# Editing a minibinder against a bacterial phosphoesterase

The target is a bacterial phosphoesterase with this sequence: MMKIGVISDTHFPDPASGVAFMDSLCETVFADVEYILHAGDIEHPDLLFCFDRKPLLAVRGNCDEAHPELPEKRILELRGVRIGLIHGWGAGNGIVKNVLSRFTDEDLDVLVFGHSHYPLYRQNGDIVLFNPGSATERRNAPFHSVGILELNDSVTGTIVNIDS

The starting design is a 63-residue minibinder: RRERETADKDGRVEYAGKRLTVPGPNARLLLIQDGDEVLVIYVDPADPDDDRAKLFDFNKPDQ

The predicted pose of the binder on its target:
């Protein structure tokens, strides 16, 4: 069994505060995760070079500059589980359609995305849709959140309320 | 441990006594090792917007 930390739409004001926030997660809700995925809108890519507690893989969001460490999407195969990672675009129900359209013929087990700031965990055919919400800017969501993916012959996801 | 490597013309690289194969000749690789596992992140120069990663387990002979 492997645990993956999932975070998105953090909109950090500077790299140092981003590192402090990520370090705090690694001491708490991400203590047992082996990898962390960031689904975009990190805003300070220098964070990717300063944070070294755990491997952090990110994608570019709409508020992010182009950067070699921020590809538009990633496809990962971990312990036989195929994971898509993308930020997303659009509004409402259109976001899901948009993100799925970028992974045609990829046979994903789970598609991780962000953009909406609203958590989502839902089975969509053979693919689990997983949005961790925003850890720092919840907007209309009921709480600030991150995600945990558990890889154990299959994938399960948990949305973690981090307000408490 | 983070290491950078380049796959050969057949998409192969040797790392820690194992042969790993990725799509695409001469792909640039970032390898992140944790114990007996290594995460290989690779970018095909022909498709730079699409990063891929695969976790290899050095205790398994066929990967």
């Amino acid at each position: 069994m492997m645990k993956i930390g999932v975070i998105s739409d953090t909109h950090f004001p500077d790299p140092a505060s981003g590192v402090a926030f990520m370090d705090s997660l690694c001491e708490t809700v991400f203590a047992d995760v082996e990898y962390i995925l960031h689904a975009g809108d990190i805003e300070h890519p220098d964070l990717l070079f300063c944070f070294d507690r755990k491997p952090l893989l990110a994608v570019r969001g709409n508020c992010d500059e182009a950067h070699p460490e921020l590809p538009e999407k990633r496809i990962l195969e971990l312990r036989g589980v195929r994971i898509g990672l993308i930020h997303g675009w659009g509004a409402g129900n259109g976001i899901v359609k948009n993100v799925l359209s970028r992974f045609t013929d990829e046979d994903l087990d789970v598609l991780v995305f962000g953009h909406s700031h609203y958590p989502l965990y839902r089975q969509n055919g053979d693919i689990v849709l997983f949005n961790p919400g925003s850890a720092t800017e919840r907007r209309n969501a009921p709480f600030h959140s991150v995600g945990i993916l558990e890889l154990n012959d299959s994938v399960t996801g948990t949305i973690v309320n981090i307000d408490s | 441990r983070r290491e950078r490597e380049t796959a050969d013309k057949d998409g192969r690289v040797e790392y820690a006594g194992k042969r790993l194969t990725v799509p695409g000749p001469n792909a640039r690789l970032l390898l992140i090792q944790d114990g007996d596992e290594v995460l290989v992140i690779y970018v095909d120069p022909a498709d730079p917007d699409d990063d891929r990663a695969k976790l290899f387990d050095f205790n398994k002979p066929d990967q």

All the structures and binding outcomes here come from computation, and none has been measured.

1. Problem: Is there any binding penalty from A53Y and K54N? Solution: Yes, a penalty is predicted, so the starting design remains the current lead. Both edits sit on the binder's sixth strand, where they add a large ring and remove a positive charge. Neither design settles reliably on the target, so contacts cannot explain the difference.

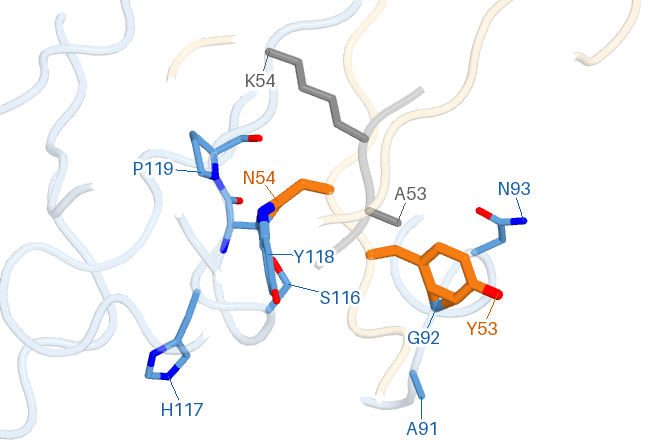
A53Y and K54N near target Asn93, His117 and Tyr118, with the old binder laid onto the new pose, old side chains in gray, new ones in orange and target residues in blue. These views use one predicted model apiece and draw its polar contacts as dashes; a bond that most other predictions lack is treated as absent in the text.

2. Problem: How is a candidate with A53Y and L55E expected to bind relative to the current lead? Solution: Binding is likely impaired, and both edits are dropped. The same tyrosine now comes with an acid in place of the binder's hydrophobic Leu55, further along the strand. Again there is no dependable picture of the complex to interpret.

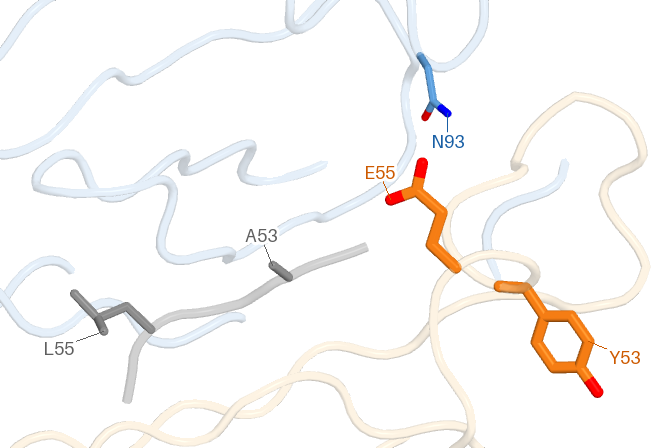
L55E and A53Y with target Asn93, the old binder overlaid on the new pose.

3. Problem: The L39M candidate and the current lead bind about equally: true or false? Solution: False; the candidate is predicted to bind worse. The edit trades a branched side chain on the binder's fifth strand for a more flexible one. With both placements uncertain, the cause stays open, and the binder keeps Leu39.

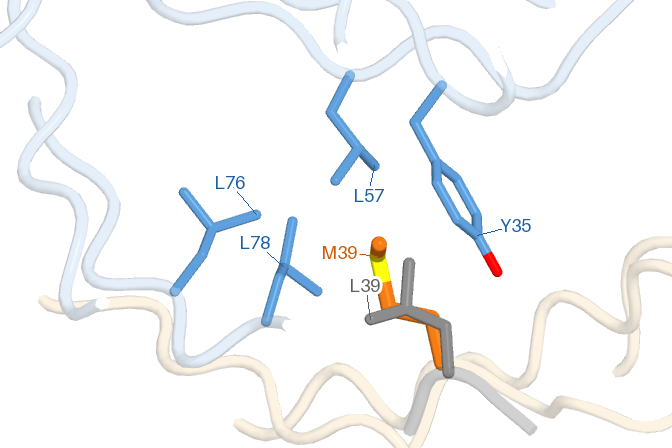
L39M with target Tyr35, Leu57, Leu76 and Leu78.

4. Problem: Does the D51I candidate gain or lose affinity? Solution: It gains a great deal of predicted affinity and becomes the current lead. The binder now takes up a well-defined position, with its sixth strand alongside a target strand. Its Ile51 makes backbone hydrogen bonds with target Lys73 and Ile75 and rests against Pro71 and Arg74. Isoleucine branches close to the backbone and suits strands much better than aspartate does, so it probably steadies the pairing while covering nonpolar surface.

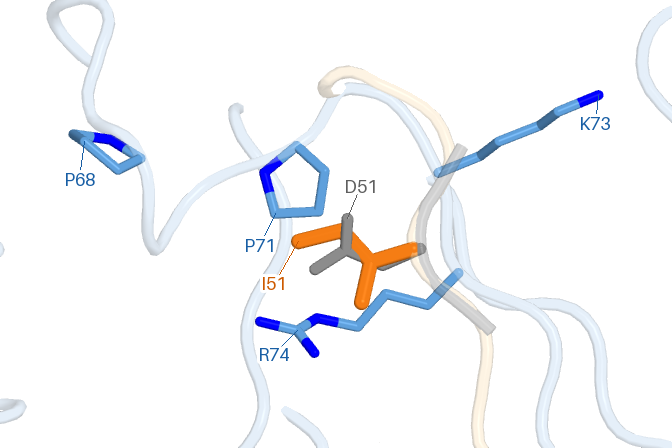
D51I with target Pro68, Pro71, Lys73 and Arg74.

5. Problem: Do I51M and L55V carry a binding penalty? Solution: Yes, a large one in the model, and neither is kept. In the current lead, Ile51 holds one end of the paired strand, while Leu55 holds the other by bonding to the backbone of target Glu77 and leaning on Leu78 and Arg79. The candidate has no clear binding position. Either end could be responsible, since both change together.

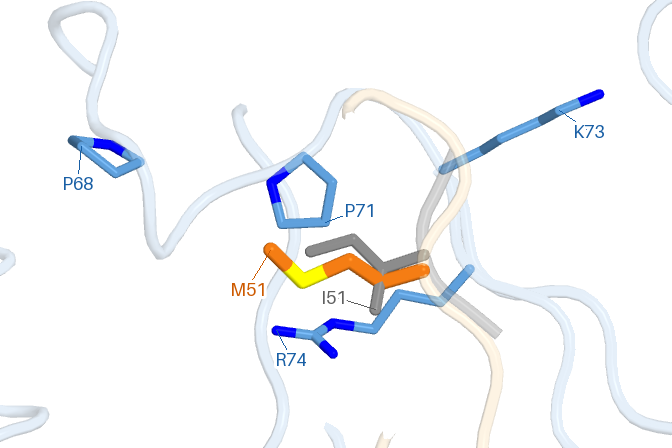
I51M with target Pro68, Pro71, Lys73 and Arg74.

6. Problem: What is the expected outcome of I41D with D49I? Solution: Binding is likely much impaired, so the current lead stands. Before the edits, Ile41 on the binder's fifth strand only grazes target Leu57 and Arg74. The binder's loop residue Asp49 forms a salt bridge with target Arg60 and backbone hydrogen bonds with Glu72 and Lys73. Afterward the binder cannot be placed with confidence, perhaps because it loses that bridging acid, gains a charge at a hydrophobic position, or both.

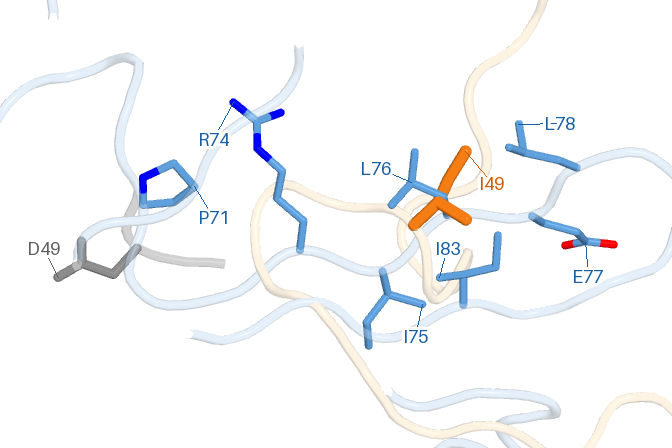
D49I with target Pro71, Arg74, Ile75 and Leu76, the candidate laid onto the earlier design's pose.

7. Problem: True or false: the K54R candidate binds about as well as the current lead? Solution: True, the two are predicted to bind about equally, and the binder keeps Lys54. This sixth-strand lysine lies against target Glu77, which arginine only brushes. The positive charge survives the swap, and the closeness of the contact seems to matter little.

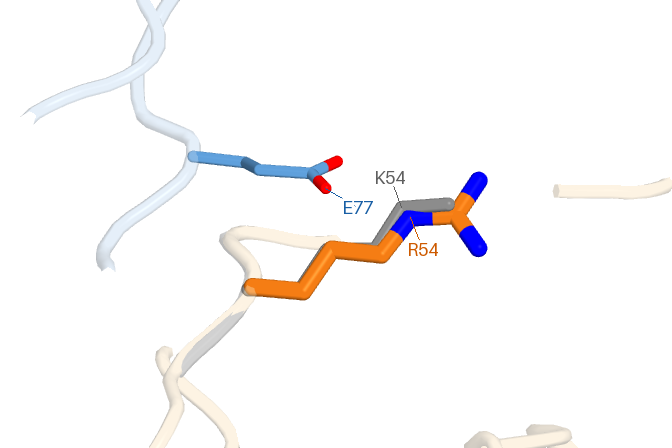
K54R with target Glu77.

8. Problem: Is affinity gained or lost with E5G and D34Q? Solution: Predicted affinity rises, and both edits join the current lead. On the binder's fourth strand, Asp34 sits near another acid, target Glu34. Glutamine removes that pairing of like charges, hydrogen bonds to the backbone of Glu34 and meets target Pro55, although binder Lys54 eases away from target Glu77. Relief of repulsion is a plausible explanation. Position 5, on the binder's first strand, has no lasting target contact in either form, but it could contribute indirectly.

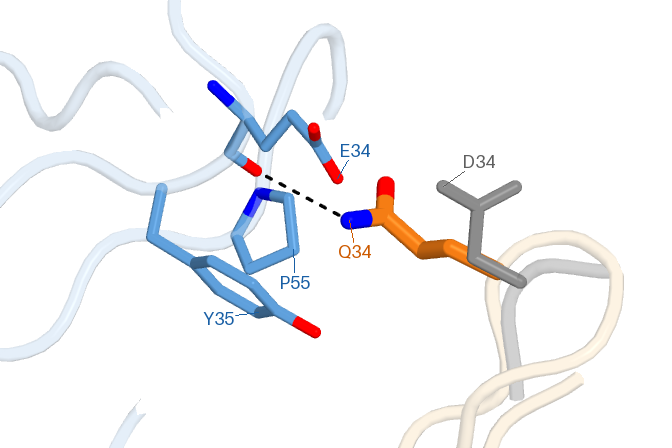
D34Q with target Glu34, Tyr35 and Pro55.

9. Problem: Does binding pay a price for Q34S and E37S? Solution: Yes, the model predicts a penalty, and the pair is set aside. Binder Ser34 gives up glutamine's contacts and only skims target Tyr35. On the binder's fifth strand, Ser37 avoids the like charge of target Glu34 but reduces a salt bridge with target Arg79 to a hydrogen bond. Salt bridges from binder Arg4 to target Glu69 and from binder Asp49 to target Arg60 also disappear, suggesting a shift across the interface.

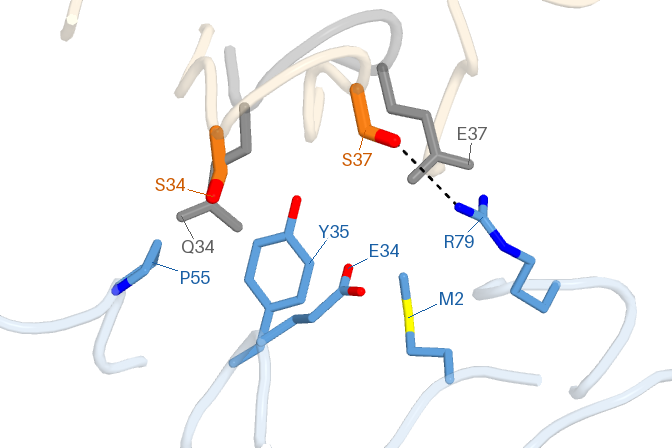
E37S and Q34S with target Met2, Glu34, Tyr35, Pro55 and Arg79.

10. Problem: How should R52A with A53L compare with the current lead? Solution: Binding is expected to be far weaker, so nothing carries forward. In the middle of the paired strand, binder Arg52 lies across target Ile75 and forms a salt bridge with Glu106. Binder Ala53 bonds to the backbones of target Ile75 and Glu77 while tucking against Leu76. The candidate lacks a reliable placement; alanine cannot make the bridge, and leucine may crowd the pairing.

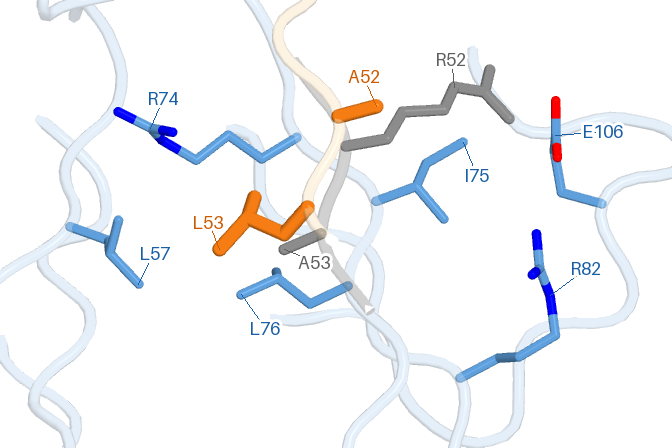
A53L and R52A with target Leu57, Ile75, Leu76, Arg82 and Glu106.

11. Problem: A candidate with R52K and A53V binds about like the current lead: true or false? Solution: False; its computed binding is far worse, and it is discarded. These edits preserve the charge at binder position 52 and add less bulk at 53, yet the pairing along target Ile75 to Glu77 is again no longer modelled with confidence. Arginine's reach, alanine's small size or both may be needed.

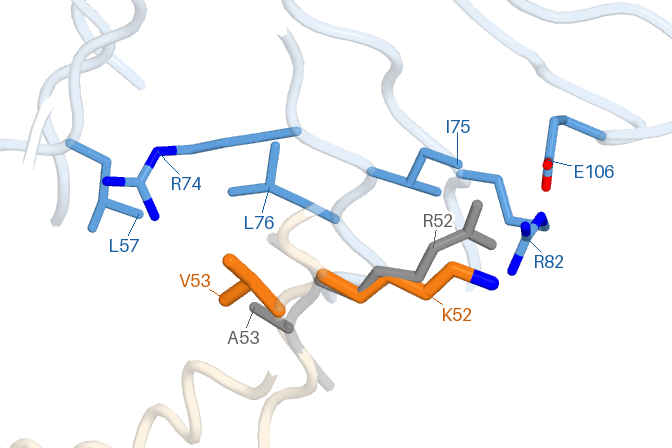
A53V and R52K with target Leu57, Ile75, Leu76, Arg82 and Glu106.

12. Problem: Does the candidate with L39W and I51D gain or lose affinity? Solution: It loses heavily in predicted affinity, leaving the current lead in place. Binder Leu39 normally rests on target Tyr35, and Ile51 on target Pro71 and Arg74, but this candidate finds no settled position. Restoring Asp51 undoes the edit from candidate 4 and could explain the loss alone, so the tryptophan's effect is unknown.

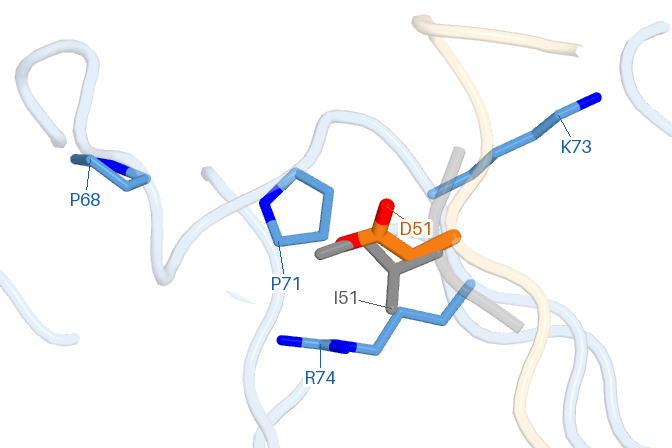
I51D with target Pro68, Pro71, Lys73 and Arg74.

13. Problem: Is there a penalty for combining E37M and R52Y? Solution: Yes, a large predicted penalty, and both are dropped. Binder Tyr52 still covers target Ile75 but offers Glu106 a hydrogen bond in place of a salt bridge. Binder Met37 only brushes target Met2, Tyr35 and Arg79, and the bridges from binder Arg4 and Asp49 vanish too. New contacts from binder Leu55 to target Met2 and Tyr35 apparently cannot make up for the missing charge pairs.

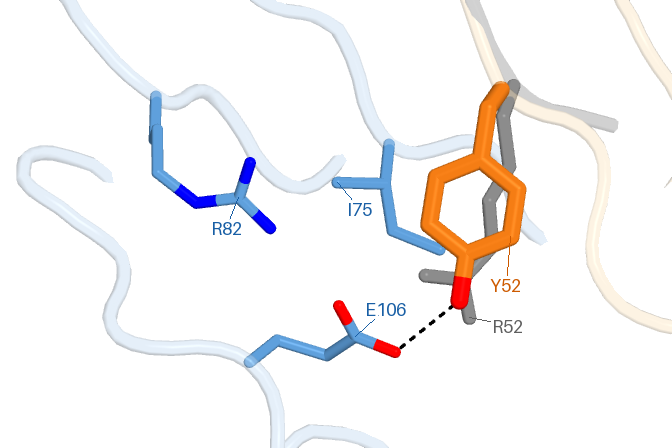
R52Y with target Ile75, Arg82 and Glu106.

14. Problem: What binding outcome is expected from E37L and D50Y? Solution: Binding is likely much impaired, and the current lead is unchanged. On the sixth strand, binder Tyr50 touches target Lys73 and Ile75 and hydrogen bonds to Glu106, but sacrifices aspartate's salt bridge with Lys73. Binder Leu37 likewise forfeits the bridge to target Arg79, which binder Asp57 picks up. As with the other replacements of Glu37, the binder's Arg4 and Asp49 bridges go as well. That hints at a positioning role for Glu37, though it is never edited alone.

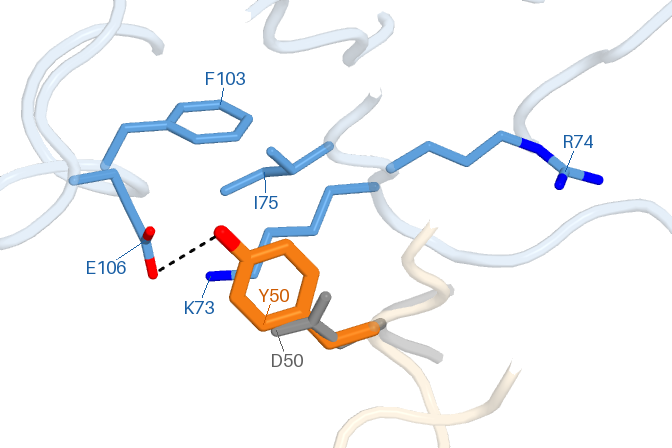
D50Y with target Lys73, Arg74, Ile75, Phe103 and Glu106.

15. Problem: True or false: applied to the current lead, A53Y and K54N leave binding about the same? Solution: False; modelled binding is far worse, and neither edit is kept. The pair from candidate 1 now meets a well-defined interface and leaves it unresolved. Binder Lys54 has only a glancing contact with target Glu77 to lose, whereas Ala53 sits against target Leu76 within the backbone pairing. Crowding by tyrosine therefore seems the likelier cause.

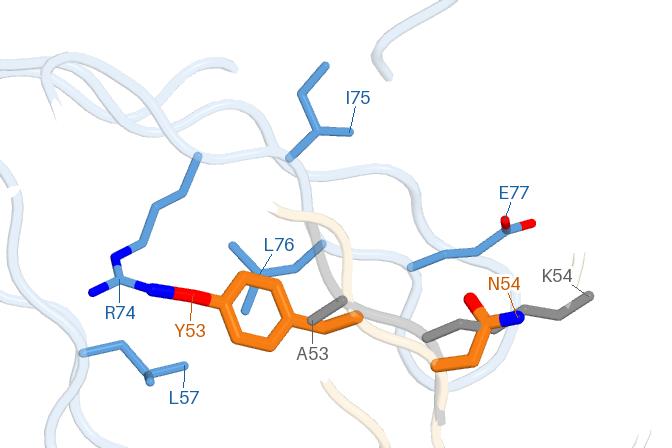
A53Y and K54N with target Leu57, Arg74, Ile75, Leu76 and Glu77.

16. Problem: Do D49G and R52E raise or lower affinity? Solution: They lower predicted affinity sharply and are set aside. Binder Gly49 loses aspartate's salt bridge to target Arg60 and its backbone bonds to Glu72 and Lys73. Binder Glu52 faces target Glu106 with a like charge, probably turning attraction into repulsion. Even the unedited binder Ile51 loses its backbone bond to target Lys73, as though this end of the strand were peeling away.

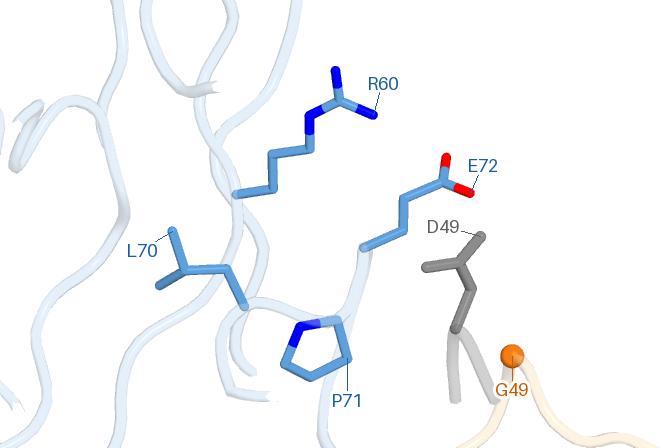
D49G with target Arg60, Leu70, Pro71 and Glu72.

17. Problem: Is there any binding penalty from I51V and F58L? Solution: None; the prediction is a bonus, and this candidate becomes the current lead. Binder Val51 retains isoleucine's contacts with target Pro71 and Arg74 and its backbone bonds to Lys73 and Ile75, consistent with their shared branched shape. The binder's loop position 58 has no persistent target contact before or after. Binder Lys54 returns to target Glu77, while Asp49 nears the like charge of target Glu72. These small changes do not clearly explain the gain.

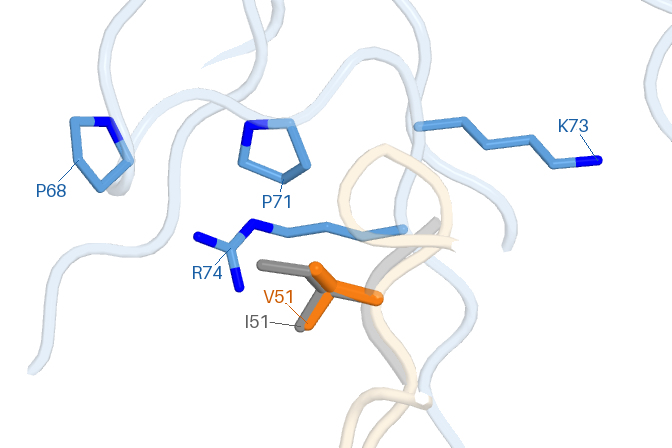
I51V with target Pro68, Pro71, Lys73 and Arg74.

18. Problem: How is binding expected to change with G24M and Q34R? Solution: It is likely improved, and both edits carry forward. Binder Arg34 gives up glutamine's hydrogen bond but lies along target Glu34, Tyr35 and Pro55. A long, positive side chain plausibly suits this patch of an acid and two rings. The binder's loop position 24 makes no steady contact either way, though it may share the credit. The gain comes despite losing the bridge from binder Arg4 to target Glu69.

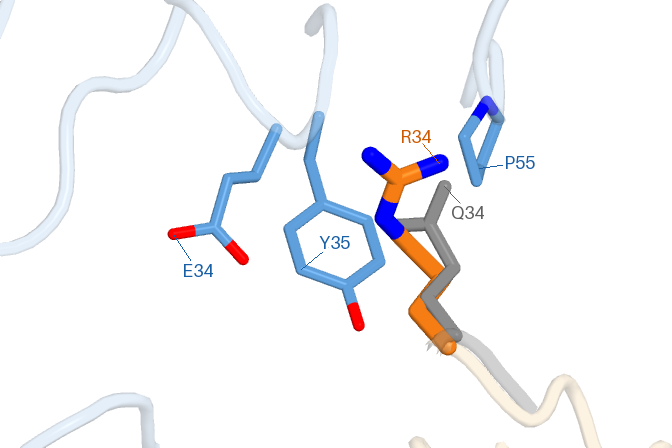
Q34R with target Glu34, Tyr35 and Pro55.

Candidate 18 is the best design overall and is predicted to bind far better than the start, from which it differs by E5G, G24M, D34R, D51V and F58L.

Its sequence is: RRERGTADKDGRVEYAGKRLTVPMPNARLLLIQRGDEVLVIYVDPADPDDVRAKLFDLNKPDQ

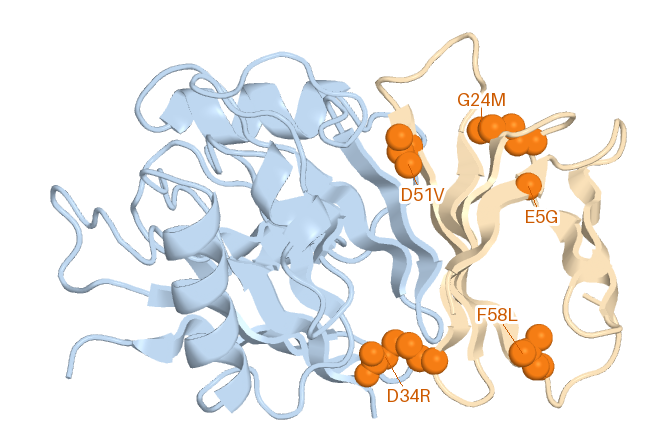
The whole final complex, with the target in pale blue, the binder in pale orange and the side chains that differ from the start as orange spheres.

For this target, the predictions favor a binder whose residues 49 to 55 pair backbone to backbone with target Glu72 to Glu77. The clearest preference is for a branched hydrophobic residue, valine or isoleucine, at binder position 51, beside target Pro71 and Arg74. The best designs also keep a small alanine at 53 against target Leu76 and a leucine at 55 against target Leu78 and Arg79. Binder Ile32 and Leu39 extend the nonpolar contact to target Pro55 and Tyr35, respectively.

Around that strand, the predictions favor complementary charges: binder Asp49 with target Arg60, Asp50 with Lys73, Arg52 with Glu106, and Glu37 with Arg79. At binder position 34, they lean toward glutamine or, better still, arginine beside target Glu34. They argue against acids at binder positions 34, 51 and 52, anything larger than alanine at 53, and trading those salt bridges for extra nonpolar contact. Most of these preferences rest on paired edits, so they are less certain than the advantage of isoleucine over aspartate at 51.